Nanobody mutations against a DUF192 domain-containing protein

The target is a DUF192 domain-containing protein from Myxococcia.

Target sequence: MRWIVLAGSLVFASCRSSSAPVEPGAPARSVAPARVTPPARTGPSVRVLRQSGAPVDISVEVVREPRTRERGLMFRRDMDEDHGMIFVFPRPDHQVFWMHNTILPLDMIFIRADRTILGIVKNATPETDDPREVPGDSLYVLEVNGGFSDRHHLSAGDRVEFTDIPPASE

Starting nanobody, numbered sequentially along the chain: QVQLVESGGGLVQAGGSLRLSCAASGSIFEDLVIGWYRQAPGKQRDFLAVIKNEGNAKYADSVKGRFTISRDNAKNTAYLQMNSLKVEDTAVYYCAAFPPSRHGLAYWGQGTQVTVSS

In silico complex, binder last:
Amino acid sequence: MRWIVLAGSLVFASCRSSSAPVEPGAPARSVAPARVTPPARTGPSVRVLRQSGAPVDISVEVVREPRTRERGLMFRRDMDEDHGMIFVFPRPDHQVFWMHNTILPLDMIFIRADRTILGIVKNATPETDDPREVPGDSLYVLEVNGGFSDRHHLSAGDRVEFTDIPPASE
Amino acid sequence: QVQLVESGGGLVQAGGSLRLSCAASGSIFEDLVIGWYRQAPGKQRDFLAVIKNEGNAKYADSVKGRFTISRDNAKNTAYLQMNSLKVEDTAVYYCAAFPPSRHGLAYWGQGTQVTVSS
Repeated sequence: MRWIVLAGSLVFASCRSSSAPVEPGAPARSVAPARVTPPARTGPSVRVLRQSGAPVDISVEVVREPRTRERGLMFRRDMDEDHGMIFVFPRPDHQVFWMHNTILPLDMIFIRADRTILGIVKNATPETDDPREVPGDSLYVLEVNGGFSDRHHLSAGDRVEFTDIPPASE
Repeated sequence: QVQLVESGGGLVQAGGSLRLSCAASGSIFEDLVIGWYRQAPGKQRDFLAVIKNEGNAKYADSVKGRFTISRDNAKNTAYLQMNSLKVEDTAVYYCAAFPPSRHGLAYWGQGTQVTVSS
């Protein structure tokens, strides 16, 4: 979104040149290429293209090595609604997660190599030992706050786009 | 590197009992969380139970009260005691070992067949 502030601006009012009668000296000003949204978030992010509604943007921490994937969001006390962690693997495989030492409730969004959502484990209970998995192979797993997928209407089959997410180092 | 071998499967009548074993070799067994899973023909692999090194166990609702997981760290072996077996318990049963982490490669056994006849 972009705001144009016209200090001392007069004076004129015309912002649209639609079907108005031709008036001398009244060009439309509001047709400027105004950005209606704030500047894009910098840093790694995931955009989910929902089947209905606007895309959802999520800033992410990227984990691409075995040690950091094993750590994940352990001991994290809070996380912003529009923030998450993306796990990047070296090859598609059947990924299994659990809530070991994990205090935050999480949604786990399993993503195929072709960048479509394979499935979602919703609202995983903190500090539970049962494995979390979906049928099929994933190259990425995106973790967000528990309930996020329902609040934002994310579904299996939704496409995702990545910004600044490098491949796994190993 | 961990290798897991399940044993103790077989044919059993409904209402009967069976004890499965999972023998581990290769790695430090005490560091692993051990789980049992099953897969019936044409179905997804189902979680049954896990047990941590300190003996804390958790169960799927579908088997709570009928199945008991245990481990003997001196023998590098985990067990699944299955009581009050039903025909719907017919499946291939798998042992799995997990590092204590958010994610890690699971080690899987080959599986052992359990068939419950009515």

All structures and effects on binding described here come from computation rather than experiment.

Candidate 1. What does V50->E + R102->Y, in CDR2 and CDR3, do to the starting nanobody? Prediction: It is expected to hurt, so the starting design remains the parent sequence. Binder V50 lies against target D129, while binder R102 forms a salt bridge with target E143 and hydrogen bonds with target E70, W98 and T102. The candidate has no reliable modelled pose, so repulsion from D129 and a lost salt bridge are only plausible explanations.

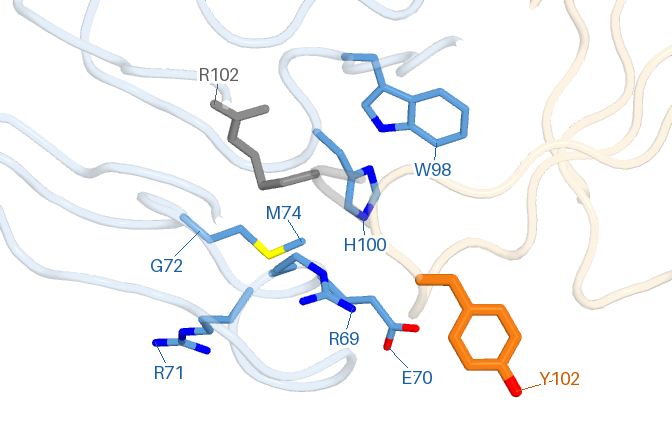
R102->Y overlaid on the parent pose near target E70, M74 and W98, with the old side chain gray, the new one orange and target residues blue. Here and below, any dashes link polar atoms that lie close in one sampled model; the text counts only contacts that most of the models share.

Candidate 2. How does K52->R + P99->F, in CDR2 and CDR3, fare? Prediction: The pair is expected to hurt and is dropped. Binder K52 pairs with target D129, whereas binder P99 has no consistent contact. Arginine keeps the charge, and losing proline might loosen the loop, but the new complex is too uncertain to reveal a cause.

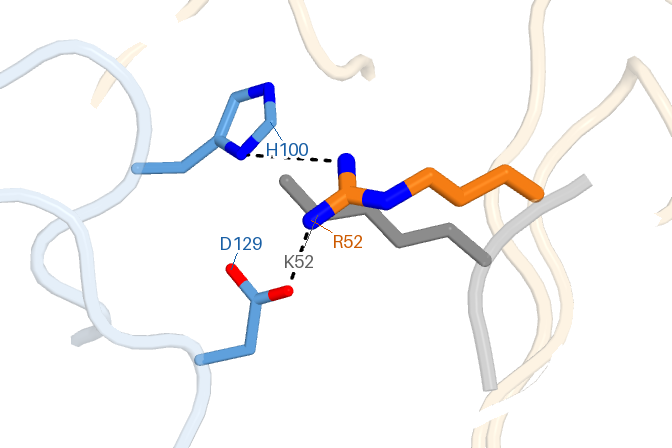
K52->R beside target H100 and D129.

Candidate 3. What about V33->A + V50->L, in CDR1 and CDR2? Prediction: Little change is expected, and the parent sequence stays. Binder position 33 makes no steady contact in either form, and leucine at 50 rests on target D129 as valine does.

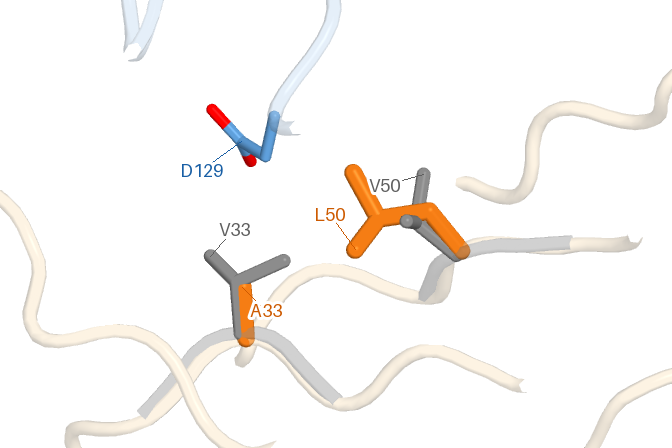
V33->A + V50->L with target D129.

Candidate 4. What follows from P99->V + R102->D, both in CDR3? Prediction: These mutations are expected to hurt and are not kept. Aspartate reverses the charge that pairs with target E143, which could be costly. With no dependable pose, and the proline also replaced, this remains an inference.

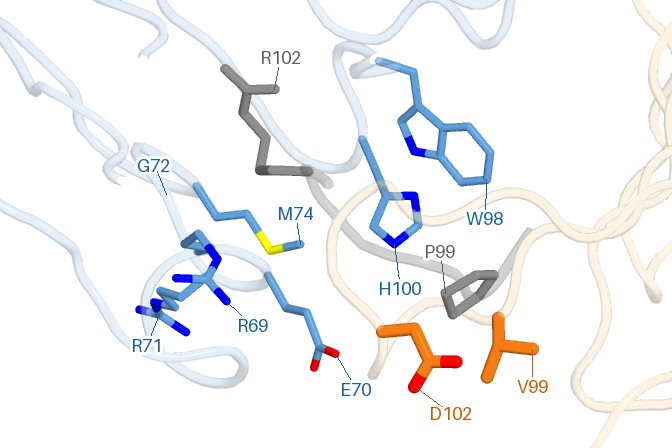
P99->V + R102->D overlaid on the parent pose near target E70, M74 and W98.

Candidate 5. Does V33->I + H103->R, in CDR1 and CDR3, alter binding? Prediction: It is expected to be about neutral, leaving the parent sequence in place. Binder H103 touches target F89 and F97 and hydrogen bonds to target Q95. Where the new side chains settle is unclear, so contacts cannot explain the tie.

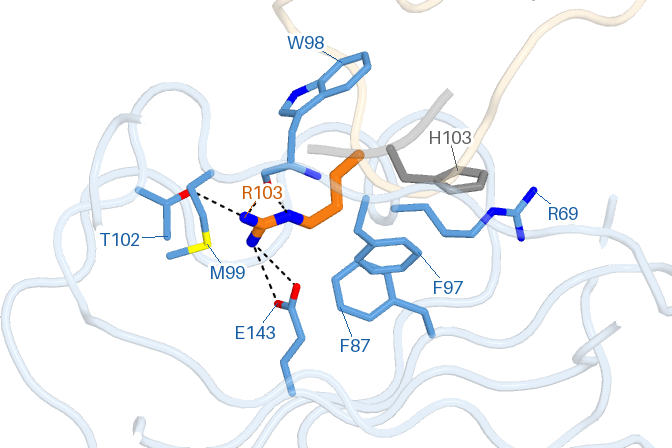
H103->R near target R69, F87, F97 and E143.

Candidate 6. What is the effect of P100->I + R102->Y in CDR3? Prediction: No clear difference is expected, and neither mutation is adopted. Binder P100 sits against target H100, and tyrosine cannot reproduce the arginine's salt bridge. The unresolved pose leaves this tolerance unexplained, but replacing R102 evidently does not always bring a predicted penalty.

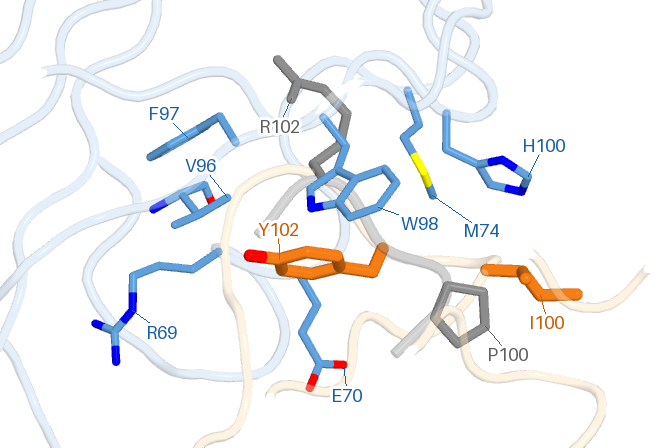
P100->I + R102->Y near target E70, W98 and H100.

Candidate 7. How does CDR3 respond to F98->M + P100->S? Prediction: Binding is expected to stay much the same, so the parent sequence is retained. The mutations remove the rings that meet target W98 and H100. The model cannot place the replacements well enough to show whether they compensate.

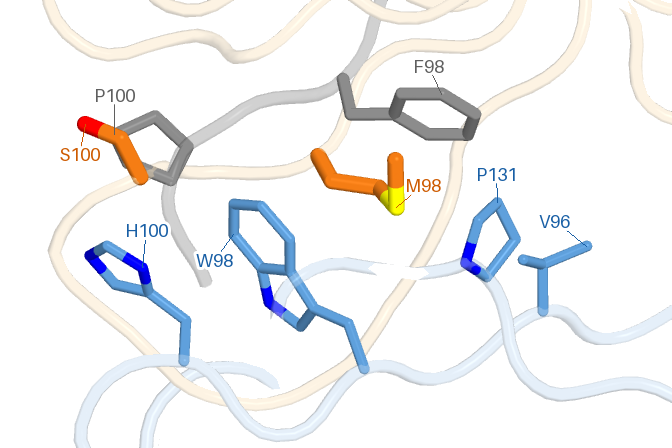
F98->M + P100->S near target V96, W98 and H100.

Candidate 8. What does F98->W + H103->Y do in CDR3? Prediction: It is expected to help and becomes the parent sequence. Binder W98 still meets target W98 and also reaches target D129. Binder Y103 keeps target F89 and F97, adds packing with R69 and E70, and hydrogen bonds to R69 instead of Q95. Binder G104 gains a backbone hydrogen bond with target V96, though some packing elsewhere is lost. Larger aromatic rings may fill this surface better, but neither mutation is tested alone.

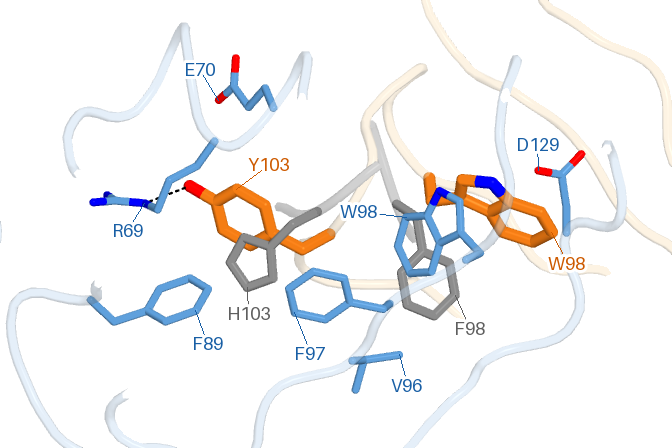
F98->W + H103->Y with target R69, F89, F97, W98 and D129.

Candidate 9. What happens with V33->R + R102->F, in CDR1 and CDR3? Prediction: The combination is expected to hurt badly and is discarded. Phenylalanine cannot make the arginine's side-chain bonds to target T102 and E143, and binder position 33 gains bulk and charge at the interface edge. Either could matter, and no trustworthy pose separates them.

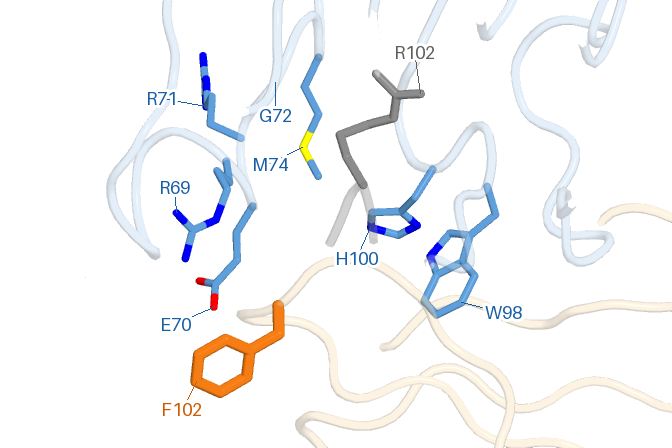
R102->F overlaid on the parent pose near target E70, M74 and W98.

Candidate 10. How does S101->V + A106->P in CDR3 compare? Prediction: It is expected to make little difference and is not carried forward. Valine touches target E70 as serine does, while proline has no steady partner. A new hydrogen bond from the binder G104 backbone to target W98 may offset lost packing on target H100 and D129.

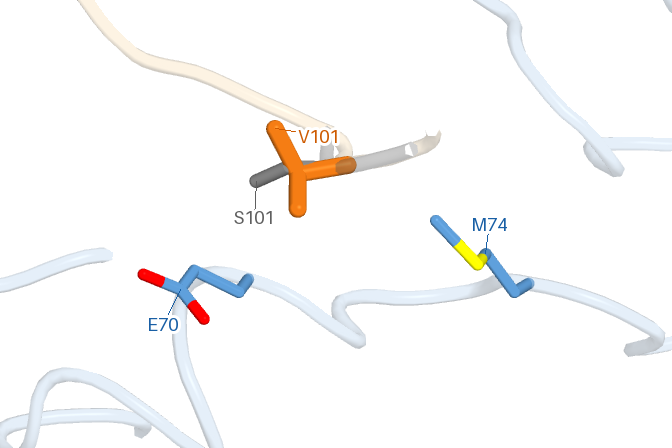
S101->V beside target E70 and M74.

Candidate 11. What comes of P100->G + Y103->D in CDR3? Prediction: This pair is expected to hurt, and the parent sequence stands. It removes the proline against target H100 and the aromatic ring against target F89 and F97. A looser loop or a charge beside those hydrophobic rings could be responsible, though the pose is uncertain.

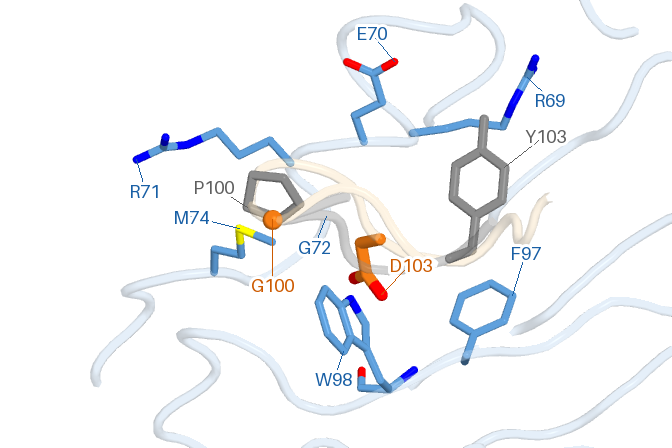
P100->G + Y103->D near target R69, E70 and F97.

Candidate 12. What does S101->T + L105->K in CDR3 bring? Prediction: It is expected to help, and both mutations enter the parent sequence. Threonine preserves the contact with target E70. Binder L105 only grazes target W98, whereas K105 forms a salt bridge with target D93. That charge pair is a plausible source of the gain, although its effect is not isolated.

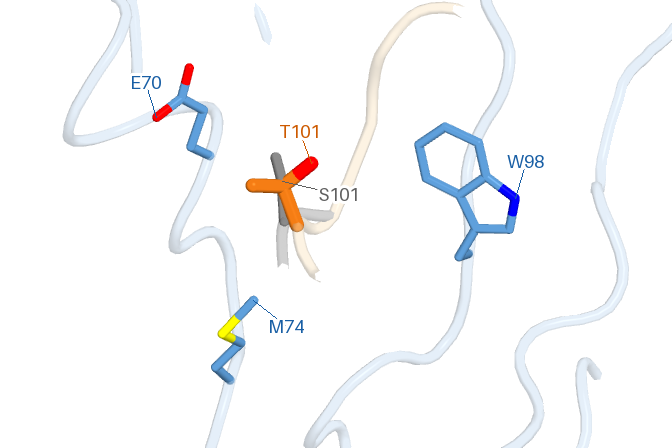
S101->T with target E70, M74 and W98.

Candidate 13. How does R102->H + G104->I in CDR3 turn out? Prediction: It is expected to hurt and is set aside. Histidine preserves much of the arginine's network, but a hydrogen bond replaces the salt bridge to target E143. Binder position 104 loses its backbone bond with target V96, and binder Y103 loses its hydrogen bond to target R69, suggesting a less well seated loop.

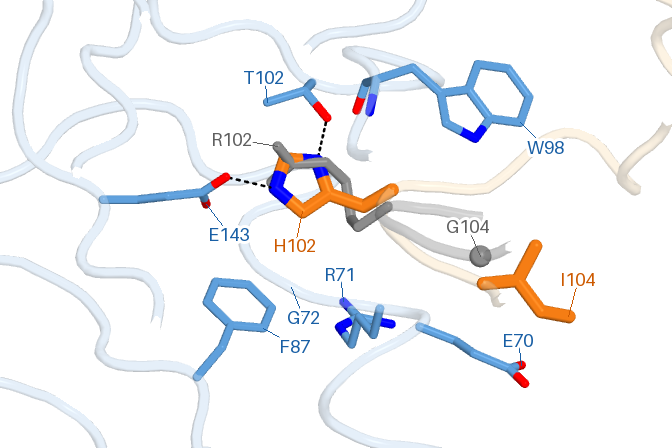
R102->H + G104->I with target E70, W98, T102 and E143.

Candidate 14. And Y103->F + G104->I in the same loop? Prediction: These mutations are expected to help and give the next parent sequence. Binder F103 retains the ring's packing without the hydroxyl's bond to target R69. Here binder I104 keeps the backbone bond with target V96 and adds hydrophobic contact with target V96, W98 and P131. The contrast with candidate 13 suggests that isoleucine's fit depends on its neighbours.

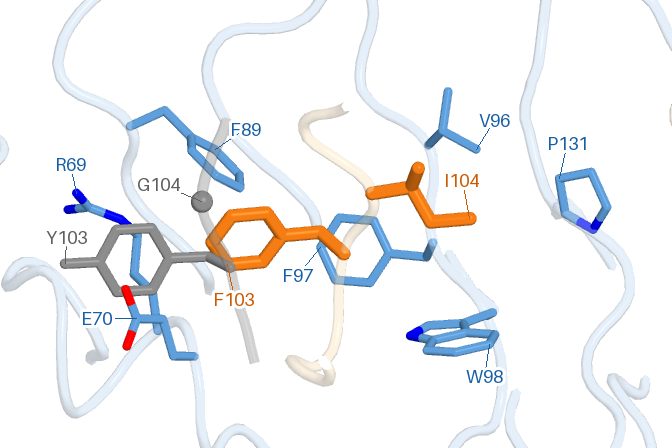
Y103->F + G104->I with target F89, V96, F97, W98 and P131.

Candidate 15. What results from T101->V + F103->G in CDR3? Prediction: The change is expected to hurt severely and is rejected. Glycine removes the ring lying against target R69, E70, F89 and F97. Since valine at binder position 101 is tolerated in candidate 10, the missing ring is the likelier cause, though no reliable structure confirms it.

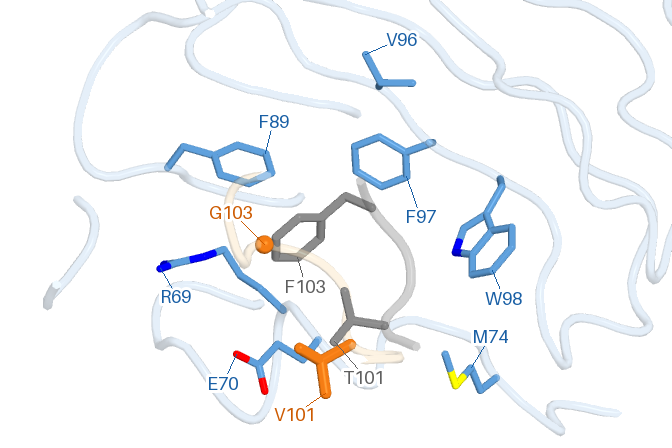
T101->V + F103->G overlaid on the parent pose near target E70, F89 and F97.

Candidate 16. Where does W98->H + T101->E in CDR3 lead? Prediction: It is expected to hurt greatly, so the parent sequence is unchanged. Histidine offers target W98 a smaller ring, and glutamate puts negative charge at a position touching target E70. Both are possible causes, as the binding geometry is unresolved.

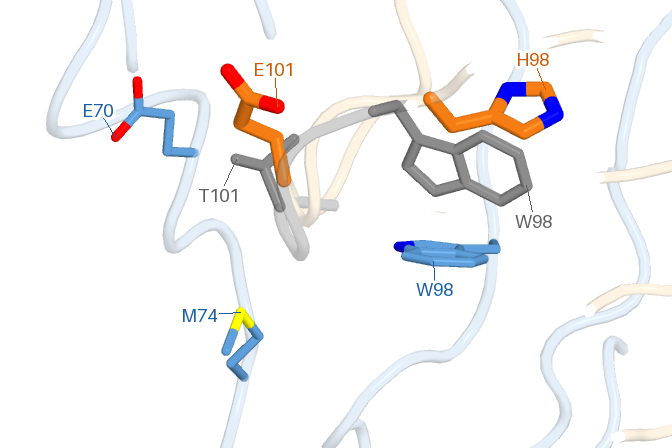
W98->H + T101->E near target E70, M74 and W98.

Candidate 17. What is the effect of V33->A + K58->S, in CDR1 and CDR2? Prediction: The pair is expected to help greatly and is kept. Binder K58 has a salt bridge with target D129 and a hydrogen bond to the target E127 backbone, while S58 instead hydrogen bonds to D129. Binder A33 only brushes target W98, which valine contacts more fully, and binder P100 now meets that ring. Smaller side chains may let the nanobody settle better, but the contacts do not readily explain so large a gain.

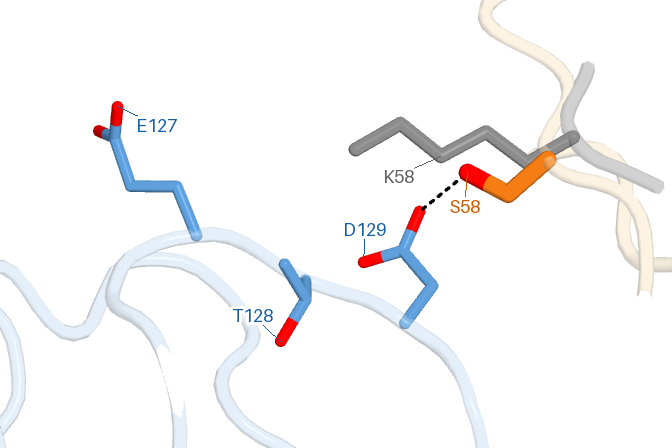
K58->S beside target E127, T128 and D129.

Candidate 17 is the best design overall, with a confidently modelled interface and far better predicted binding than the start. It carries V33->A + K58->S + F98->W + S101->T + H103->F + G104->I + L105->K.

Final sequence: QVQLVESGGGLVQAGGSLRLSCAASGSIFEDLAIGWYRQAPGKQRDFLAVIKNEGNASYADSVKGRFTISRDNAKNTAYLQMNSLKVEDTAVYYCAAWPPTRFIKAYWGQGTQVTVSS

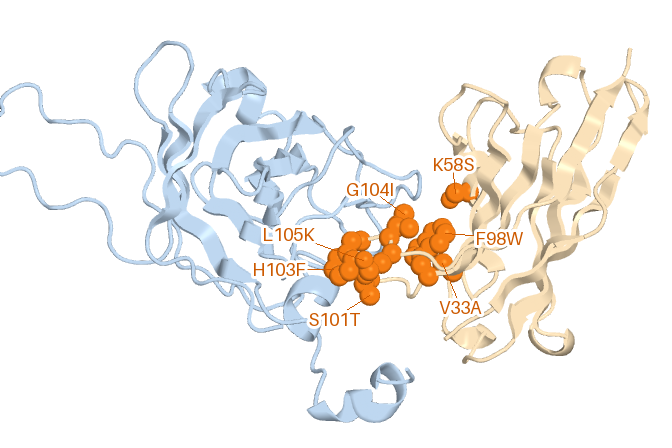
The final complex, with the target pale blue, the binder pale orange and side chains that differ from the start as orange spheres.

The predictions favor an interface carried mainly by CDR3. Arginine at binder position 102 pairs with target E143 while its backbone bonds to target E70 and W98. Around it, the favored binder residues are tryptophan at 98 against target W98, proline at 100 against target H100, a small uncharged residue at 101 beside target E70, and an aromatic ring at 103 against target F89 and F97. Isoleucine suits 104 alongside binder R102 and F103, and lysine at 105 reaches target D93. Outside that loop, binder V50, K52 and S58 gather around target D129, binder F47 covers target D130 and P131, and alanine at 33 is favored together with S58.

The predictions argue against acidic residues at binder positions 50 and 101 to 103, glycine at 100 or 103, and most replacements of R102, although each of these warnings rests on mutations made in pairs.